The target is a bacterial KaiB domain-containing protein: MSKKPRDKTATYDRALAKADAQVYVLRLCISGMTPRSRAALVNLKKICETYLKGQYQLEVIDLYQQPGLAAKHQILATPTLLKTVPPPLRRLIGDLSDTTGSLRRLGVSVETKAT

The starting nanobody, numbered sequentially along its chain: EVQLVESGGGLVQAGDSLRLSCTASGRTSSIHSVAWFRQAPGKEREFVSVIRLSDGRTDYADSVRGRFSISADSAKNTVYLQMNSLKPEDTAVYYCAVSLIRLGSPSTDAVFFDHWGQGTQVTVSS

The two are predicted to dock like this:
Amino acid sequence: MSKKPRDKTATYDRALAKADAQVYVLRLCISGMTPRSRAALVNLKKICETYLKGQYQLEVIDLYQQPGLAAKHQILATPTLLKTVPPPLRRLIGDLSDTTGSLRRLGVSVETKAT
Amino acid sequence: EVQLVESGGGLVQAGDSLRLSCTASGRTSSIHSVAWFRQAPGKEREFVSVIRLSDGRTDYADSVRGRFSISADSAKNTVYLQMNSLKPEDTAVYYCAVSLIRLGSPSTDAVFFDHWGQGTQVTVSS
């Protein structure tokens, strides 16, 4: 994994995408901790620890605390999950209750374990 | 996996001090924040204190502000809660919890905390 100066997010994202182990950069945007946003966070944590363990960076952005980020990231509804790494950018709106659909939309490969 | 072990609880008299320790093991590089919560008998669990490890920023519940101090020793993978001027209402089981989630400010909501210790009893007699 290439380590670059922290003030160059685009360069950092590209370096992570080239690593042997994929690292997912995920941001969950919420507007306070509503029941739907709480469910999204619970479901997202489960996805990350089940399928992406050791291979993700998760940030939660509360748009009530950081309102300018809604326009910057083109967030039209909350909760919304953003995946910026690996490319392409994906936006998943809602509570992420459909685990299989969420993994597909995020581009997460699920390896079948031989039994 | 992240595993947490609390220690330092006990029985003390009002006005005394205690220091709680929370030692983490396993994938400790994934930890972004460490918090203490407490639960008194018959009460709901409540937030006590949090420290964000990246910059040391802290927050405290109003009921303990000025009396409790949270700190971290990254070399030992340990977070401390120094509890001064203890009162009978501080009697509770104290839980250490960690968050693997990056946040813009330290979080006080338990939903952000992924792993929890078993707890250590603090009893303050009047």
């Amino acid at each position: 994994m290439s380590k670059k100066p922290r003030d160059k997010t685009a360069t950092y994202d590209r370096a992570l995408a080239k690593a042997d182990a994929q690292v997912y950069v995920l941001r969950l945007c919420i507007s306070g901790m509503t029941p739907r946003s709480r469910a999204a966070l619970v479901n997202l944590k489960k996805i990350c620890e089940t399928y992406l363990k050791g291979q993700y960076q998760l940030e939660v952005i509360d748009l009530y605390q950081q309102p300018g980020l809604a326009a910057k990231h083109q967030i039209l509804a909350t909760p919304t999950l953003l995946k910026t790494v690996p490319p392409p950018l994906r936006r998943l709106i809602g509570d992420l209750s459909d685990t299989t659909g969420s993994l597909r939309r995020l581009g997460v490969s699920v390896e079948t374990k031989a039994t | 996996e992240v595993q947490l072990v609390e220690s330092g609880g006990g029985l003390v008299q009002a006005g005394d001090s205690l220091r709680l320790s929370c030692t983490a093991s396993g994938r400790t590089s994934s930890i972004h924040s460490v918090a203490w919560f407490r639960q008194a008998p018959g009460k709901e669990r409540e937030f006590v204190s949090v420290i964000r490890l990246s910059d040391g920023r802290t927050d405290y519940a109003d009921s303990v502000r000025g009396r409790f101090s949270i700190s971290a020793d990254s070399a030992k993978n340990t977070v401390y809660l120094q509890m001064n001027s203890l009162k009978p209402e501080d009697t509770a089981v104290y839980y250490c919890a960690v968050s693997l989630i990056r946040l813009g400010s330290p979080s006080t909501d338990a939903v952000f905390f992924d792993h929890w210790g078993q707890g250590t009893q603090v009893t303050v007699s009047s």

All structures and outcomes here reflect how a computational model sees the interface, and none is a laboratory measurement.

## Mutant 1: I101→E

Binder I101, in CDR3, rests against the target's helical K45 and strand residues L58, E59 and V60. With glutamate there, predicted affinity falls sharply, and the model cannot place the binder reliably. A carboxylate probably suits neither the hydrophobic surface nor the nearby negative charge of E59.

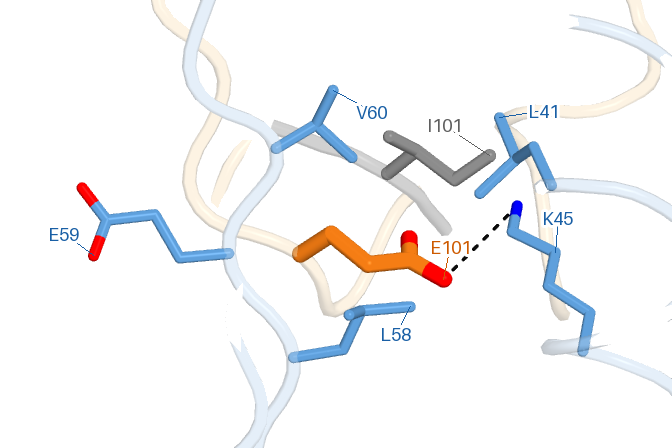
I101→E near target K45, L58, E59 and V60, with the old side chain gray, the new one orange and the target blue. Only one of the repeated predictions is pictured each time, with dashes for its possible hydrogen bonds; the discussion ignores those that don't recur across predictions.

## Mutant 2: V111→Q

V111 in CDR3 packs against target M33, R38 and L41, and its backbone hydrogen-bonds to K45. The glutamine mutant is a much poorer predicted binder, with no dependable pose. A longer, polar side chain likely fits this largely nonpolar site badly.

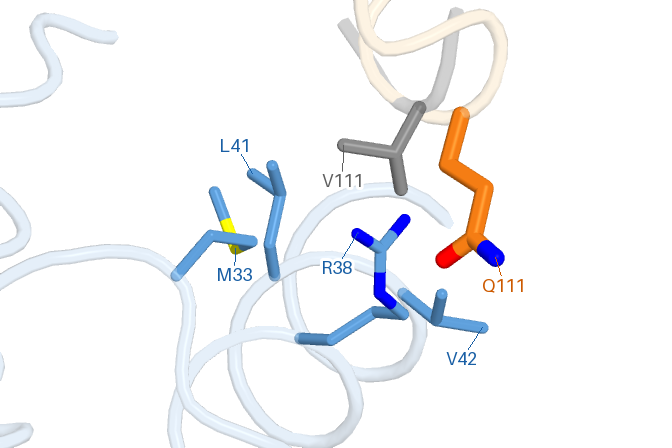
V111→Q laid onto the earlier pose, with target M33, R38, L41 and V42.

## Mutant 3: R27→Y

R27 in CDR1 only grazes target G54. Tyrosine leaves predicted affinity about level and finds no lasting contact, suggesting that the arginine contributes little. The starting design remains the incumbent, the best so far.

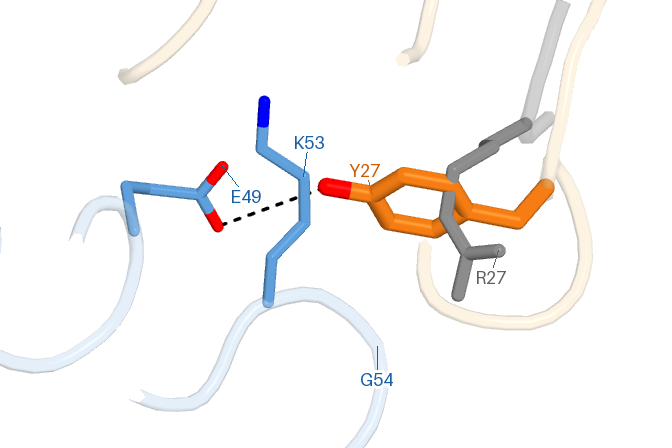
R27→Y beside target E49, K53 and G54.

## Mutant 4: I101→V/V111→T

These mutations shorten I101, which spans target K45 and L58 to V60, and put a hydroxyl into the site V111 occupies by M33, R38 and L41. The pair is predicted to be harmful. V101 no longer reaches K45, while T111 hydrogen-bonds to R38 but loses M33, which binder D109 now touches. Lost nonpolar packing may outweigh the new bond, though neither mutation is isolated.

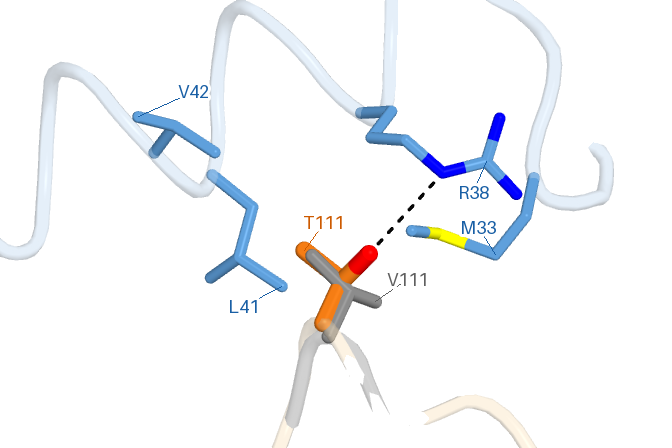
V111→T among target M33, R38, L41 and V42.

## Mutant 5: S105→K/V111→I

S105 in CDR3 brushes target Q65, and V111 sits against M33, R38 and L41. This mutant is a better predicted binder and becomes the incumbent. K105 packs against Q65, and I111 keeps valine's contacts while adding target V42. The extra carbon plausibly fills the site more fully, but either mutation could be responsible.

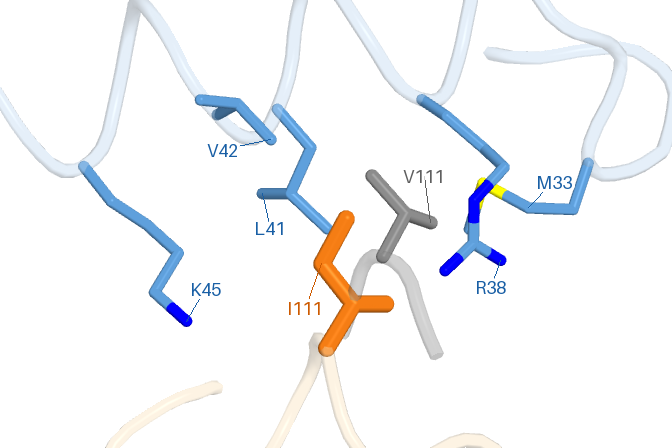
V111→I with target M33, R38, L41, V42 and K45.

## Mutant 6: K105→L/D109→E

K105 lies against target Q65, and D109, also in CDR3, forms a salt bridge with R38. Predicted affinity falls. E109 keeps the bridge, but L105 hardly reaches Q65, I111 loses V42, and binder E1 sits near the like-charged target E49. The longer acid may shift the loop, although the two mutations cannot be separated here.

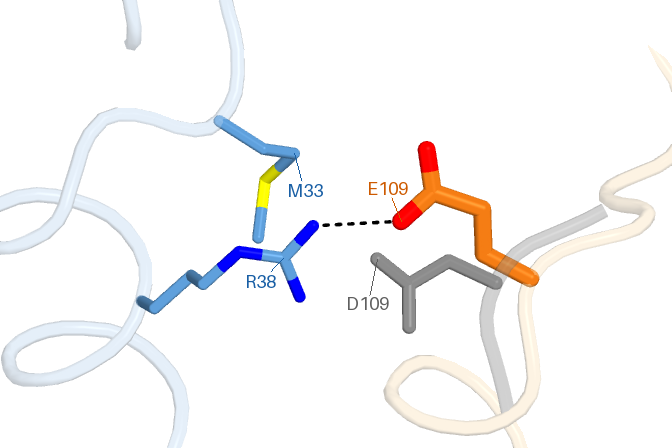
D109→E near target M33 and R38.

## Mutant 7: D114→T

D114 in CDR3 makes a salt bridge with target K45. Threonine is predicted to be helpful and is carried forward. T114 packs against K45, the backbone of binder F113 gains a hydrogen bond to that lysine, and binder H115 packs against and hydrogen-bonds to target E49. Giving up the charge pair apparently lets this stretch settle better along the helix.

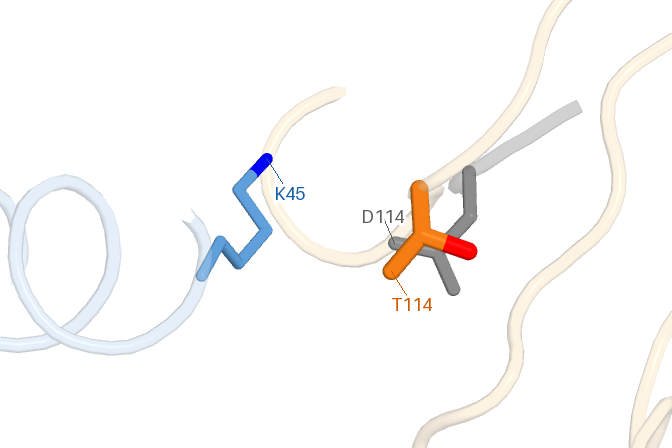
D114→T next to target K45.

## Mutant 8: R27→N/L103→I

In the incumbent, R27 rests on target G54, and L103 in CDR3 on V60. Predicted affinity hardly moves, so the incumbent stays. N27 has no stable contact, I103 only skims V60, and T114 and H115 lose their packing, while binder E1 gains a salt bridge to target K53. These changes may offset each other or simply matter little.

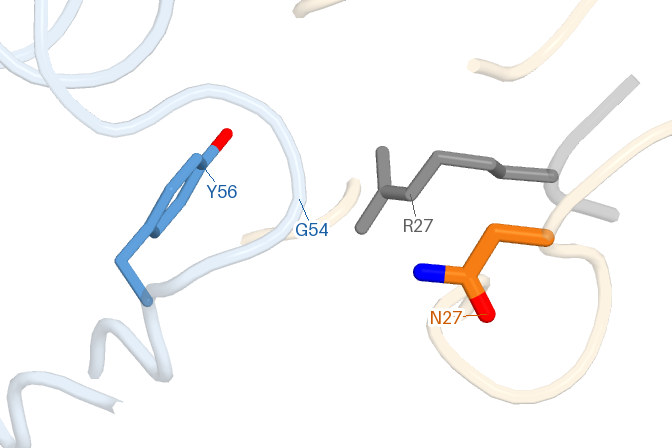
R27→N near target G54 and Y56.

## Mutant 9: K105→L

K105 now makes only glancing contact with target Q65. Leucine is predicted to be harmless but brings no gain, and is not kept. It touches Q65 just as lightly, so the lysine's charge seems dispensable. This points toward D109→E as the cost in mutant 6, though the incumbent has since changed.

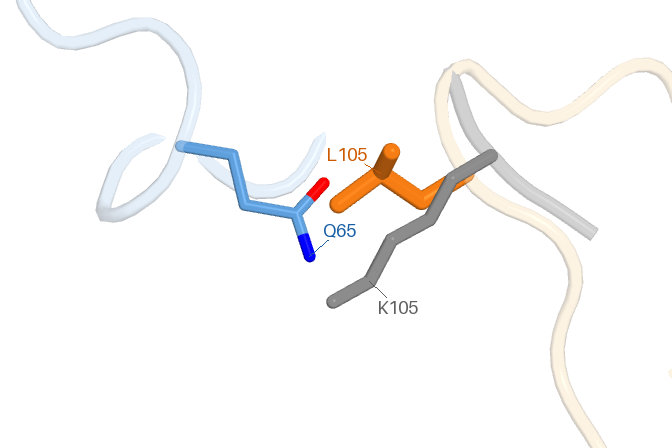
K105→L beside target Q65.

## Mutant 10: L103→P/D109→E

L103 packs against target V60, and D109 pairs with R38. Together the mutations give a poorer predicted binder. E109 keeps the salt bridge, but P103 loses steady contact, and binder R102 loses its backbone hydrogen bond to V60. Proline may distort the segment that pairs with the target strand, and the glutamate may also share the blame.

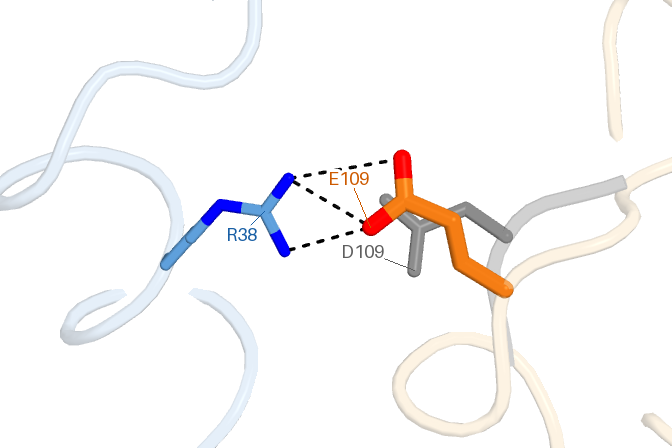
D109→E facing target R38.

## Mutant 11: L100→V/K105→N

L100 in CDR3 lightly touches target E49, Y56 and L58, as K105 does Q65. Predicted affinity drops. V100 packs against Y56, N105 hydrogen-bonds to Q65 and binder E1 bridges to target K53, while H115 stops packing on E49. With more gained than lost, the contacts do not readily explain the result.

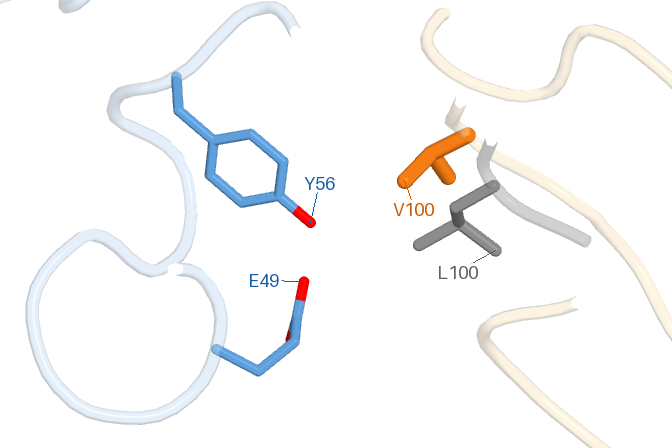
L100→V with target E49 and Y56.

## Mutant 12: H32→Y/L100→K

H32 in CDR1 has no regular contact with the target, and L100 sits at the fringe of target E49, Y56 and L58. The combination is predicted to be harmful. Y32 also stays clear, and K100 makes the same faint contacts as leucine, leaving the cause unclear.

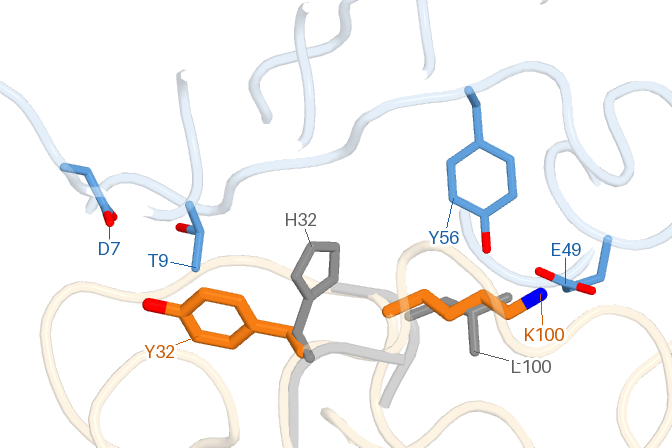
L100→K and H32→Y, with the old binder laid onto the new pose, near target D7, T9, E49 and Y56.

## Mutant 13: R52→K/G104→A

R52 in CDR2 does not steadily touch the target, and G104 in CDR3 just reaches target Q66. Predicted affinity rises, and both mutations enter the incumbent. Their contacts are unchanged and offer no explanation. Alanine might stiffen the loop, but its effect cannot be told apart from the lysine's.

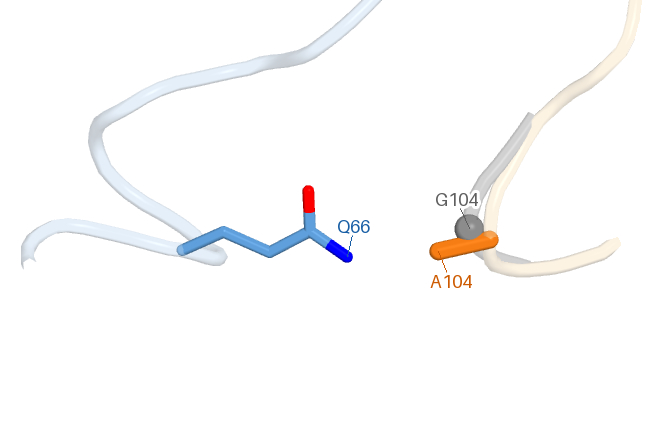
G104→A beside target Q66.

## Mutant 14: F112→L

F112 in CDR3 lies on the hydrophobic patch of target M33, L41 and V60. With leucine, predicted affinity is essentially unchanged, and the incumbent keeps phenylalanine. L112 touches the same residues, so the patch seems to accept nonpolar bulk with or without a ring.

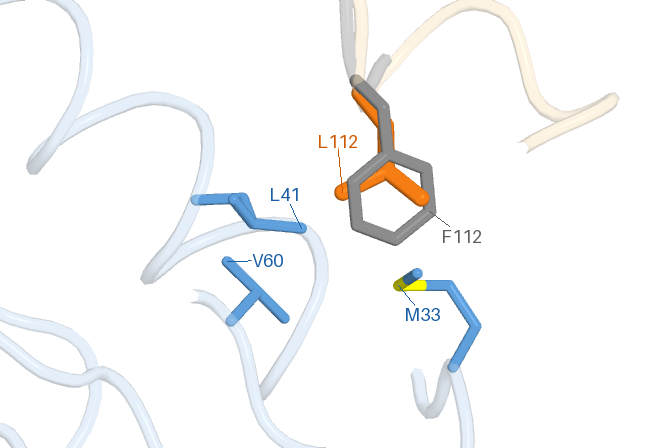
F112→L against target M33, L41 and V60.

## Mutant 15: I101→F/I111→R

I101 packs against target K45, L58 and V60, and I111 against M33, R38, L41 and V42. This is a far poorer predicted binder, for which the model finds no convincing placement. Phenylalanine may crowd its site, and arginine brings bulk and positive charge next to R38. Either could be enough.

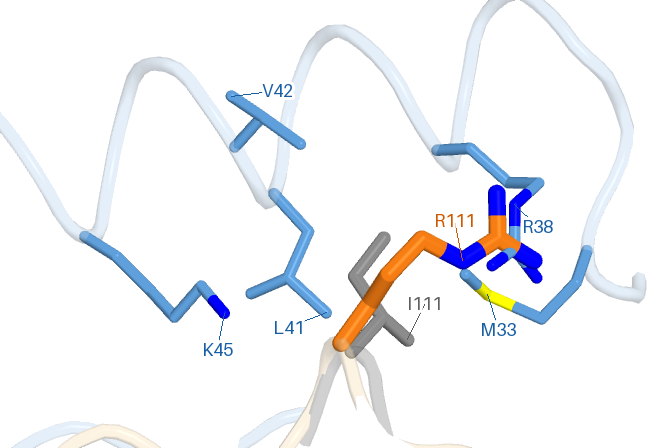
I111→R laid onto the earlier pose, with target M33, R38, L41, V42 and K45.

## Mutant 16: D109→P

D109 supplies the salt bridge to target R38. Proline is predicted to be very harmful, and the pose becomes uncertain. It removes the charge and constrains the backbone near I111 and F112, and both effects may contribute.

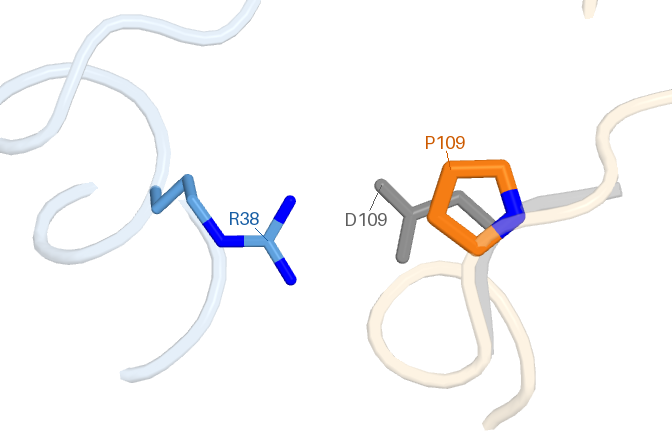
D109→P laid onto the earlier pose, next to target R38.

## Mutant 17: I111→W

I111 nestles among target M33, R38, L41 and V42, with a backbone hydrogen bond to K45. Predicted affinity falls steeply with tryptophan. W111 keeps most of these contacts but loses L41. Binder K105 gains packing on Q65, but the binder loses the bridge from D109 to R38, the hydrogen bond from H115 to E49 and the contact of R27 with G54. The ring is probably too large and displaces the loop.

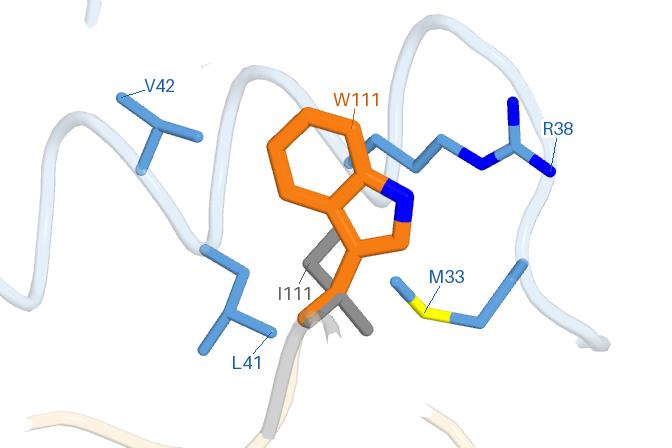
I111→W, with the old binder laid onto the new pose, among target M33, R38, L41 and V42.

## The final design and the target's preferences

The best design is mutant 13, carrying R52→K/G104→A/S105→K/V111→I/D114→T: EVQLVESGGGLVQAGDSLRLSCTASGRTSSIHSVAWFRQAPGKEREFVSVIKLSDGRTDYADSVRGRFSISADSAKNTVYLQMNSLKPEDTAVYYCAVSLIRLAKPSTDAIFFTHWGQGTQVTVSS

It is a far better predicted binder than the start, and its interface is modelled with confidence.

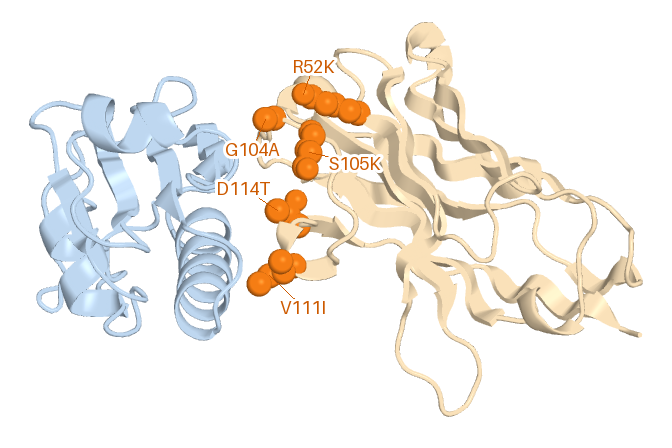
The final complex, with the target pale blue, the binder pale orange and the side chains that differ from the start as orange spheres.

The predictions favor a CDR3 that covers both the target's helix and its neighboring strand. On the strand side, they favor isoleucine at binder position 101, backbone hydrogen bonds from R102 to target L58 and V60, and an aliphatic residue at 103. R102 also forms a salt bridge with target E59 in the final model.

On the helix side, they favor a compact, branched hydrophobic residue at binder position 111, with isoleucine reaching target V42, and phenylalanine or leucine at 112. Aspartate at 109 suits target R38. Threonine is preferred to aspartate at 114, with binder F113 and H115 then engaging target K45 and E49. Binder positions 27 and 105 appear more tolerant.

The predictions argue against an acid at 101, a long polar or very large side chain at 111, and proline at 109. With less certainty, because these mutations came in pairs, they also disfavor resizing 101, glutamate at 109, proline at 103 and replacing L100.